Binder side chains at a strand and helix site of an alcohol dehydrogenase

A helical proline, its ring lying near an accessible β-strand, marks this site on an NAD(P)-dependent alcohol dehydrogenase from Pseudomonadota. The sequence used may represent only one domain of the enzyme.

Target sequence: MRRIQYNKYGGPELMQLEYFELAALGKGEVAVQVRFAAINPIDWKVRNGYLRMVTGKAFPRAMGSDFSGTVVAVGPEVTRFKPGDAVFGFARLRESGALGHAVITHETFMAKKPDRVSYEDAACLGTPGVTAWNGLVDKAKVTAGMHVFINGCRTRDHTHD

Starting minibinder, 89 residues: GSEFYIFIFYDDEVVDVVVVLVDKDTGKIMVEYIFNFSAVMKFSLERKDGKWHLKYLGSENGPPPLNDPKARKRFDENMKKVLEYDFLQ

The predicted pose of the binder on its target:
Amino acid sequence: MRRIQYNKYGGPELMQLEYFELAALGKGEVAVQVRFAAINPIDWKVRNGYLRMVTGKAFPRAMGSDFSGTVVAVGPEVTRFKPGDAVFGFARLRESGALGHAVITHETFMAKKPDRVSYEDAACLGTPGVTAWNGLVDKAKVTAGMHVFINGCRTRDHTHD
Amino acid sequence: GSEFYIFIFYDDEVVDVVVVLVDKDTGKIMVEYIFNFSAVMKFSLERKDGKWHLKYLGSENGPPPLNDPKARKRFDENMKKVLEYDFLQ
């Protein structure tokens, strides 16, 4: 499997497509085979080191926050998802990794993708989409009337990395 | 039941979001504008003379950054696009 990584904080020239292996899954963690990743402004801010007090000094670092894809494995105590589920979500800031073939995040940072929302559009929902979906859709049972409009979002297809 | 609209607006620095919740039983329409995961402005939406009009209801999660010209411009442009939609169709 491959993903975008960088070996120090800095500009876009530092991004490289590198081979990697997924870590073992811990409590509440979900491994997702990424279909699309969205280009979020937070991605370049993290790569430039603006958040290094949180993201640390260990390299290489993976890149990318917002994704859509298919669950491939679940760790201990995961209750909301199973392998094969279509999902969207966001990676944890310290780990990152959505700009690649697969990503690990916590089940609370994900939601099931609505059938009528494409994987490409779902990748663009990000944190606000997960928050809105889990807060409004799950509680209010708003399932038949979900409408999604995306403006200015750029995505990467990671199905073949 | 209710219908839910989410409009997501990306640029190079921020992601602003507009959420519209239509209560089909009452016809009430609520709107939230979310500034880059921060301040939230809340509105109700009223139909007058064939056009949508916002009624400001208050804010959450800090003061809206409307004294910043860039944030004000994004708000005005993005809300104009949202208000072109017919939520009662």
């Amino acid at each position: 499997m491959r993903r975008i990584q960088y070996n120090k904080y800095g500009g876009p020239e530092l991004m490289q497509l590198e081979y990697f292996e997924l870590a073992a899954l811990g409590k509440g963690e979900v491994a997702v085979q990424v279909r699309f990743a969205a280009i979020n402004p937070i991605d370049w801010k993290v790569r430039n080191g603006y958040l290094r007090m949180v993201t640390g000094k260990a390299f290489p670092r993976a890149m990318g926050s917002d994704f859509s894809g298919t669950v491939v494995a679940v760790g201990p105590e995961v209750t909301r998802f199973k392998p094969g589920d279509a999902v969207f979500g966001f990676a944890r800031l310290r780990e990152s990794g959505a700009l690649g073939h697969a990503v690990i995040t916590h089940e609370t940072f994900m939601a099931k993708k609505p059938d009528r929302v494409s994987y490409e559009d779902a990748a663009c929902l990000g944190t606000p989409g997960v928050t809105a979906w889990n807060g409004l859709v799950d509680k209010a049972k708003v399932t038949a009337g979900m409408h999604v409009f995306i403006n200015g979002c750029r995505t990467r297809d990671h199905t073949h990395d | 039941g209710s219908e839910f609209y989410i409009f997501i607006f990306y640029d190079d620095e921020v992601v602003d979001v507009v959420v519209v919740l239509v209560d089909k039983d009452t016809g009430k329409i609520m709107v939230e504008y979310i500034f880059n995961f921060s301040a939230v402005m809340k509105f109700s939406l009223e139909r007058k003379d064939g056009k949508w009009h916002l009624k400001y209801l208050g804010s959450e999660n800090g003061p809206p950054p409307l004294n910043d010209p860039k944030a004000r411009k994004r708000f005005d442009e993005n809300m104009k696009k949202v208000l072109e939609y017919d939520f009662l169709q």

Every complex described here is modelled, and every binding outcome is predicted from those models rather than measured.

In the starting design, the binder's first strand pairs through backbone hydrogen bonds with target residues G145 to N151. Binder F4, I6, I8 and Y10 point toward the target's helical stretch, which includes the proline, P128, while binder Y5, F7 and F9 cover the other face of the paired strands. The binder's next loop reaches target W44 and K45, and its second strand passes the proline. Each candidate introduces mutations into the running best, initially this design, and is compared with it.

1. E3I with V19F gives a predicted gain. Binder V19 only grazes target L136, whereas the larger F19 rests against target P128 and A132. Binder I3 gives up a hydrogen bond to target H147 and adds contact with A144. Better coverage of the helix is a plausible cause, although the mutations are not separated. Both are carried forward.

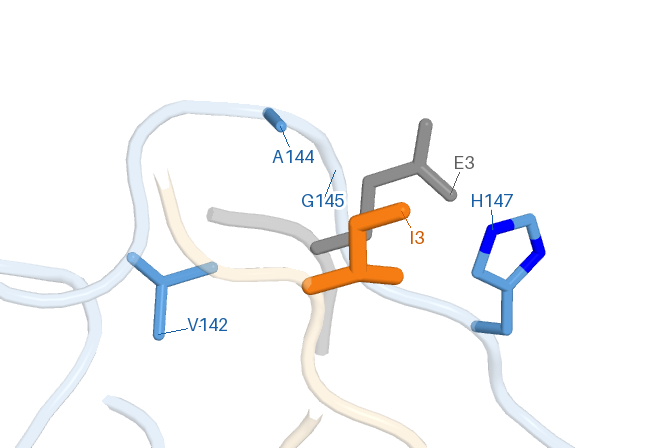
E3I beside target V142, A144, G145 and H147, with the old side chain gray, the new one orange and target residues blue. Throughout, dashed lines are the polar contacts of just the one model drawn; the text counts only contacts that most of the models share.

2. I3E and F19Y bring a further predicted gain. The restored binder E3 recovers its hydrogen bond to target H147. Binder Y19 lies against target L136 and hydrogen-bonds to the backbone of P128, suggesting that this mostly nonpolar surface suits a ring with a polar tip. Elsewhere, binder D12 gains a salt bridge to target R154. This candidate, which differs from the start only by V19Y, becomes the running best.

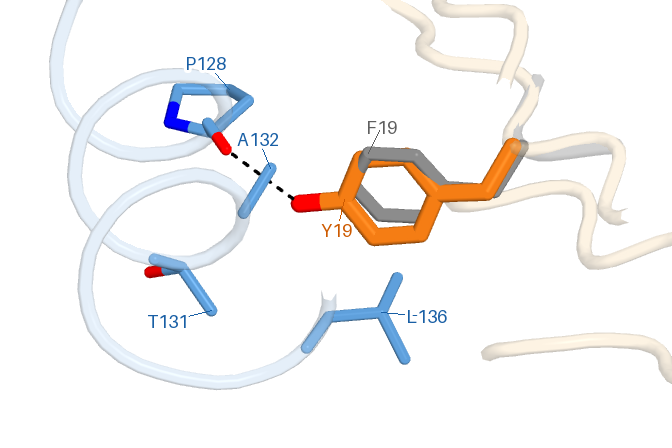
F19Y with target P128, T131, A132 and L136.

3. Combining F4G and F7M produces a predicted loss. Glycine preserves the backbone pairing but removes the binder ring that sits among target A132, L136, V142 and M146. Binder M7 still meets target F149, so the emptied hydrophobic pocket, perhaps with the added flexibility of glycine, is the likelier cause.

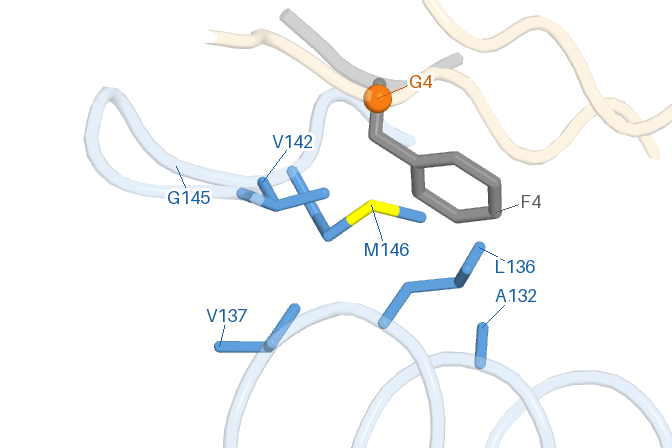
F4G among target A132, L136, V142 and M146.

4. D11L with Y19V leads to a large predicted loss. Binder V19 touches target P128 but neither bonds to its backbone nor keeps the tyrosine's packing against L136. Binder position 11 goes from brushing target P41 to having no stable partner. Since valine returns position 19 to its starting state, that reversal may account for much of the loss.

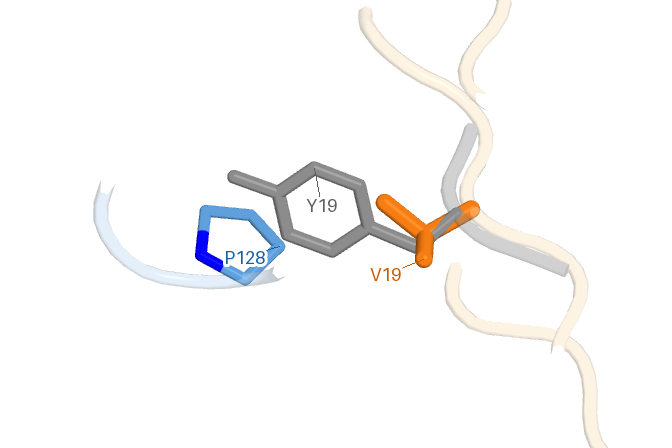
Y19V near target P128, with the old binder laid onto the new pose.

5. Y10L and D12E result in a predicted loss. Binder L10 retains strand pairing with target N151 but loses contact with C124 and G152, including the hydrogen bond to the C124 backbone. Binder E12 keeps its charge yet lacks the salt bridge to target R154, possibly because the longer side chain misplaces the carboxylate. Either change could matter.

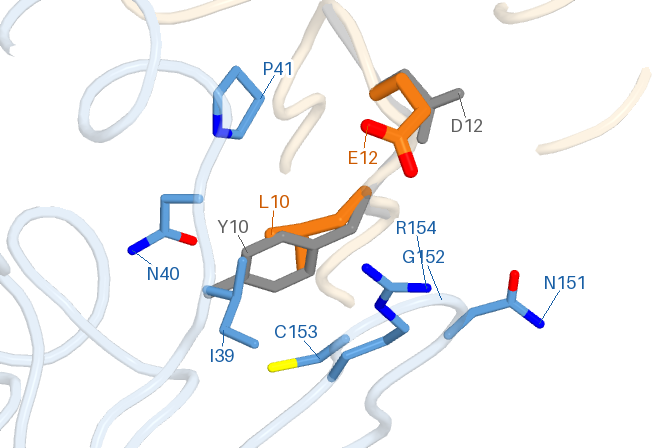
Y10L and D12E with target P41, N151, G152, C153 and R154.

6. For Y10D with Y85F, the outcome is a predicted loss. The short aspartate stays beside target G152 and C153 but no longer reaches C124, and its charge may be costly where a ring used to lie. Binder F85 contacts target F149 just as tyrosine does, which points tentatively to position 10.

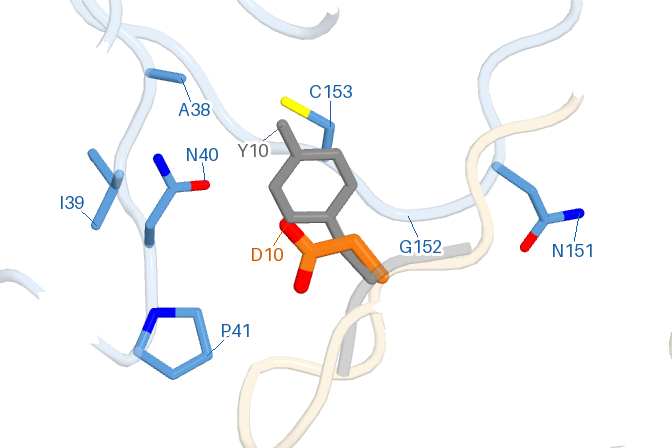
Y10D near target P41, N151, G152 and C153.

7. Y19H paired with K81N causes a large predicted loss. Although histidine can donate a hydrogen bond, binder H19 makes none to target P128 and only skims A132, perhaps for lack of reach. Binder K81 has just a marginal contact with target N151 to lose, though an effect on its own helix cannot be excluded.

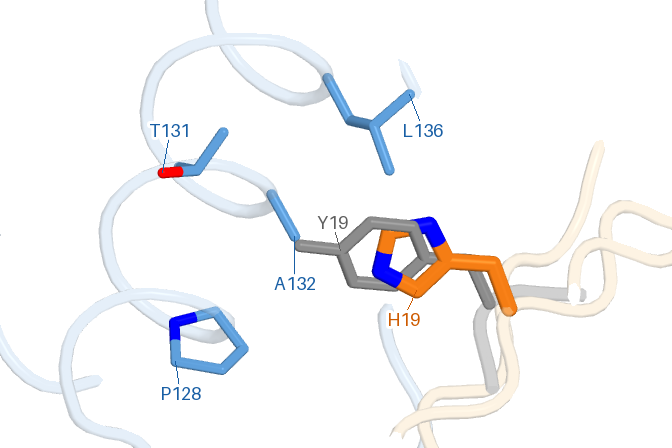
Y19H alongside target P128, T131, A132 and L136.

8. Y5Q and E13N together give a large predicted loss. Binder Q5 hydrogen-bonds to target H147 in place of aromatic packing on H147 and F149, while binder N13 leaves target W44 and K45 for P41. The whole binder shifts, and its S2 loses backbone pairing with target A144, suggesting that one or both original residues help set the orientation.

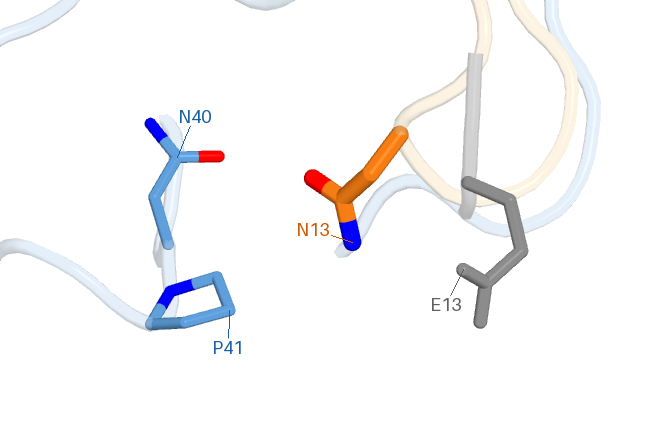
E13N near target N40 and P41, with the old binder laid onto the new pose.

9. With F4I and E13L, a large predicted loss follows. Binder I4 remains in the pocket but misses target A132, and binder L13 loses both the contact with target W44 and the backbone hydrogen bond to K45. Binder I6 also parts from target L125, P128 and V148, so the disturbance appears to spread beyond the mutated positions.

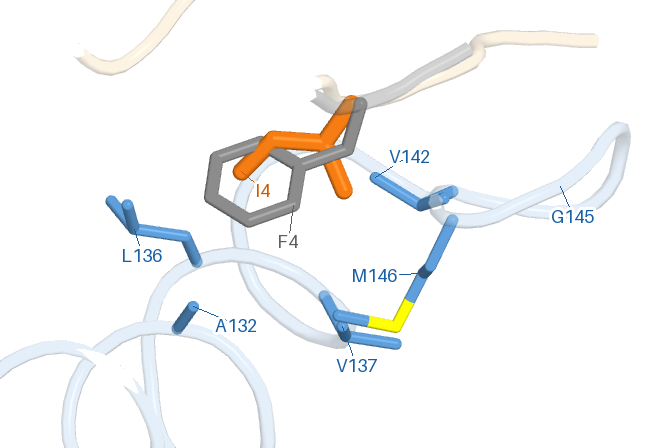
F4I among target A132, L136, V142 and M146.

10. E3R with Y19F yields a large predicted loss. The binder cannot be placed reliably, so no new contacts explain the result. Phenylalanine lacks the hydroxyl that bonds to target P128, but it is accommodated in candidate 1. The charge reversal beside target H147, or the combination, may therefore contribute.

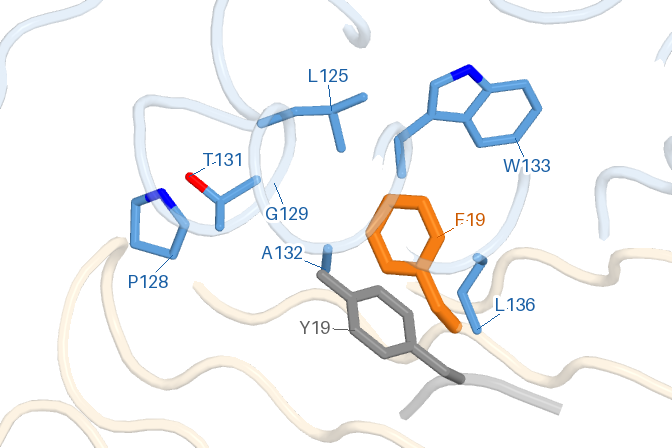
Y19F with target L125, P128, A132, W133 and L136.

11. E3W and Y10M amount to a predicted loss. Binder W3 lies against target A144 and H147 without the glutamate's hydrogen bond. Binder M10 touches target P41 and C153 but relinquishes C124. At both positions, nonpolar contact seems a poor substitute for a directed polar interaction, though their shares are unknown.

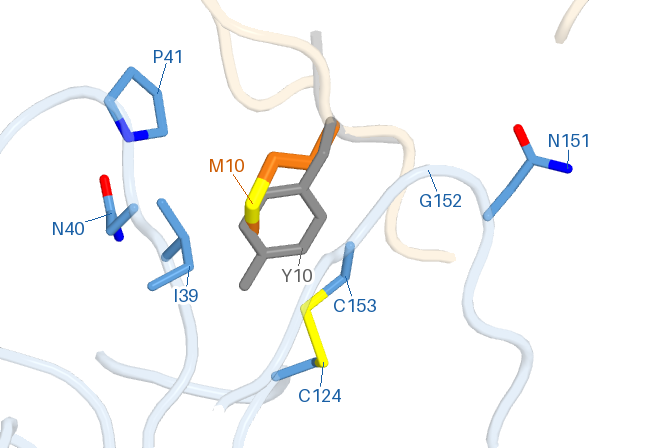
Y10M beside target P41, C124, N151 and C153.

12. Introducing E13W and Y19W brings a large predicted loss. No dependable binding geometry emerges, leaving the fate of the contacts with target W44, K45, P128 and L136 unknown. The indoles may be too bulky, and tryptophan cannot put a hydrogen-bond donor where tyrosine does.

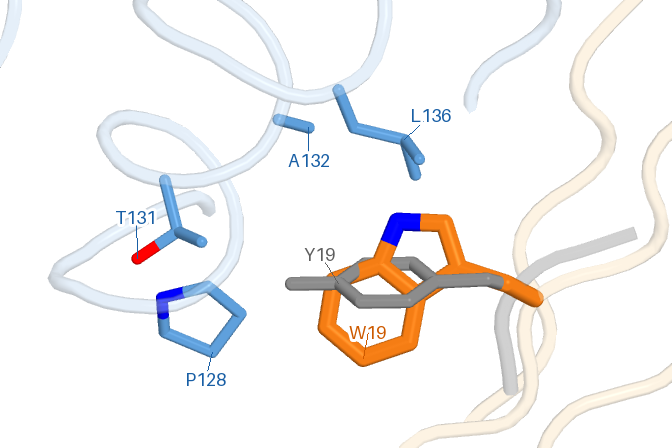
Y19W near target P128, T131, A132 and L136, with the variant laid onto the earlier design's pose.

13. F7Y with Y10F adds one hydroxyl and removes another, for a large predicted loss. Binder Y7 still contacts target F149. Binder F10 touches target C124 without hydrogen-bonding to it, and its backbone pairing moves from target N151 to C153. The Y10 hydroxyl may help align the strand, but other replacements lacking it accompany smaller losses, so its removal is probably not the whole explanation.

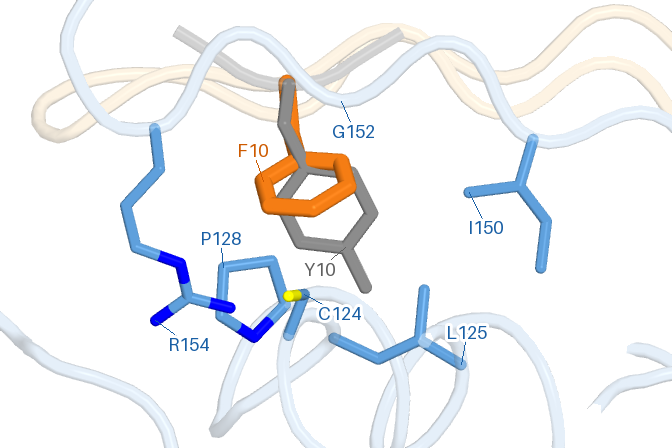
Y10F near target C124, I150 and G152, with the old binder laid onto the new pose.

14. I6A and F37K incur a large predicted loss. Binder A6 keeps its backbone bonds but cannot reach target L125, P128 or V148, and binder K37 only brushes the proline that F37 covers. Both mutations strip hydrophobic packing from the same area, and a new salt bridge from binder E13 to target K45 evidently does not compensate.

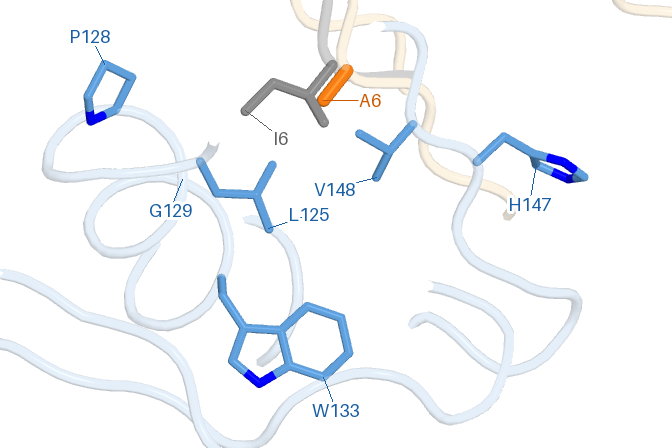
I6A among target L125, P128, W133 and V148.

15. Y5R combined with Y19V registers a large predicted loss. The modelled placement is too uncertain for contacts to be read. Valine again forfeits the hydroxyl that bonds to target P128, and removing the binder ring over target H147 and F149 may compound the damage.

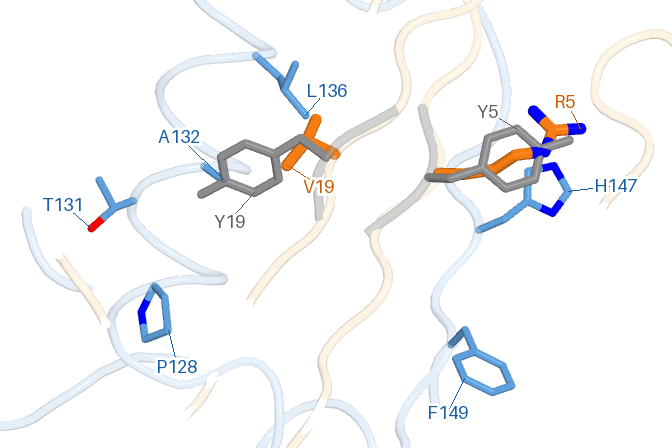
Y19V and Y5R with target P128, L136, H147 and F149.

16. F4I with F9S returns a predicted loss. As in candidate 9, binder I4 misses target A132, while binder I6 separates from target L125 and P128. The recurrence suggests that a β-branched side chain seats this strand less well than phenylalanine. Binder S9 also retains little of the ring's contact with target N151.

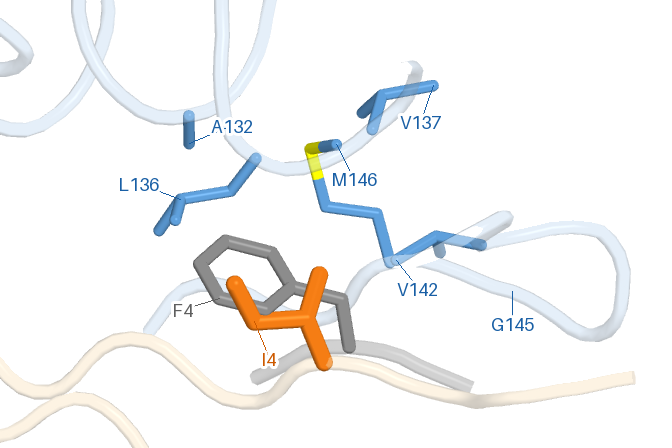
F4I beside target A132, L136, V142 and M146.

17. F7L and I8M conserve hydrophobicity and give a predicted loss. Binder L7 still meets target F149, and binder M8 adds target P128 to L125 and I150, so the local contacts do not explain the result. Indirect changes may matter, as binder F4 leaves target V142 and binder D12 loses its salt bridge to target R154.

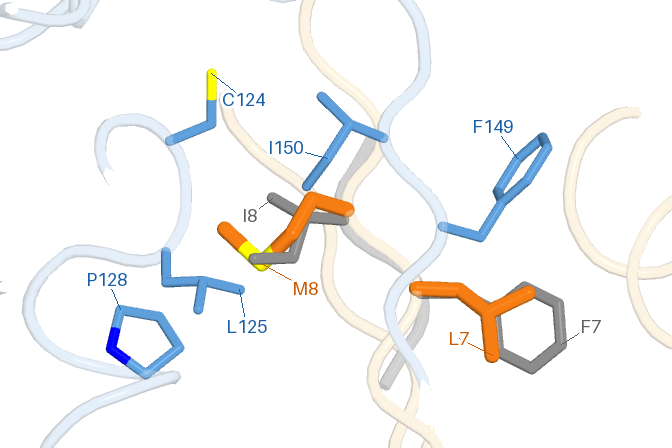
I8M and F7L with target L125, P128, F149 and I150.

18. F9A with D12E shows a predicted loss. Binder A9 scarcely reaches target N151, which phenylalanine packs against. Binder E12 keeps the backbone hydrogen bond to target W44 but, as in candidate 5, forms no salt bridge with R154. Side-chain length plausibly matters at both positions, although neither is tested alone.

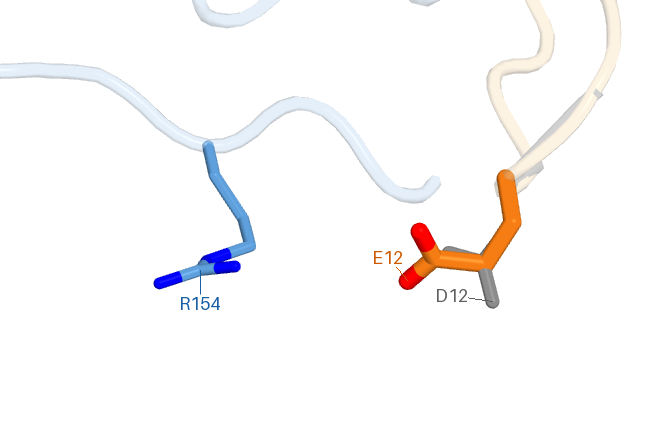
D12E beside target R154.

The best design overall is candidate 2. Because the mutation at position 3 is reversed, its large predicted gain over the start belongs to V19Y alone.

Final sequence: GSEFYIFIFYDDEVVDVVYVLVDKDTGKIMVEYIFNFSAVMKFSLERKDGKWHLKYLGSENGPPPLNDPKARKRFDENMKKVLEYDFLQ

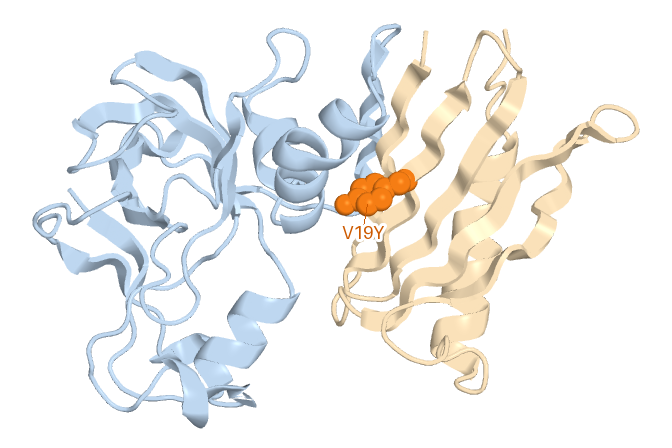
The final complex, with the target pale blue, the binder pale orange and the V19Y side chain as orange spheres.

The predictions favor a binder that pairs a strand with target residues T143 to N151 and covers the adjoining helical surface with closely fitted side chains. The clearest preference is for tyrosine at binder position 19, where the ring meets target L136 and the hydroxyl can reach the P128 backbone. Binder Y10 appears to play a similar part at target C124.

The other preferences are inferred from paired mutations. On the helix-facing side, the models favor binder F4 in the pocket around target L136 and M146, binder I6 and I8 against target L125, and binder F37 over the proline. On the opposite face, they favor the rings of binder Y5, F7 and F9 along target H147, F149 and N151. At the margins, binder E3 bonds to target H147, binder D12 pairs with target R154, and binder E13 lies against target W44. The changes to avoid are shrinking the hydrophobic anchors, replacing either backbone-bonding tyrosine, and assuming that similar chemistry ensures a similar fit, since even conservative pairs of mutations bring predicted losses at this site.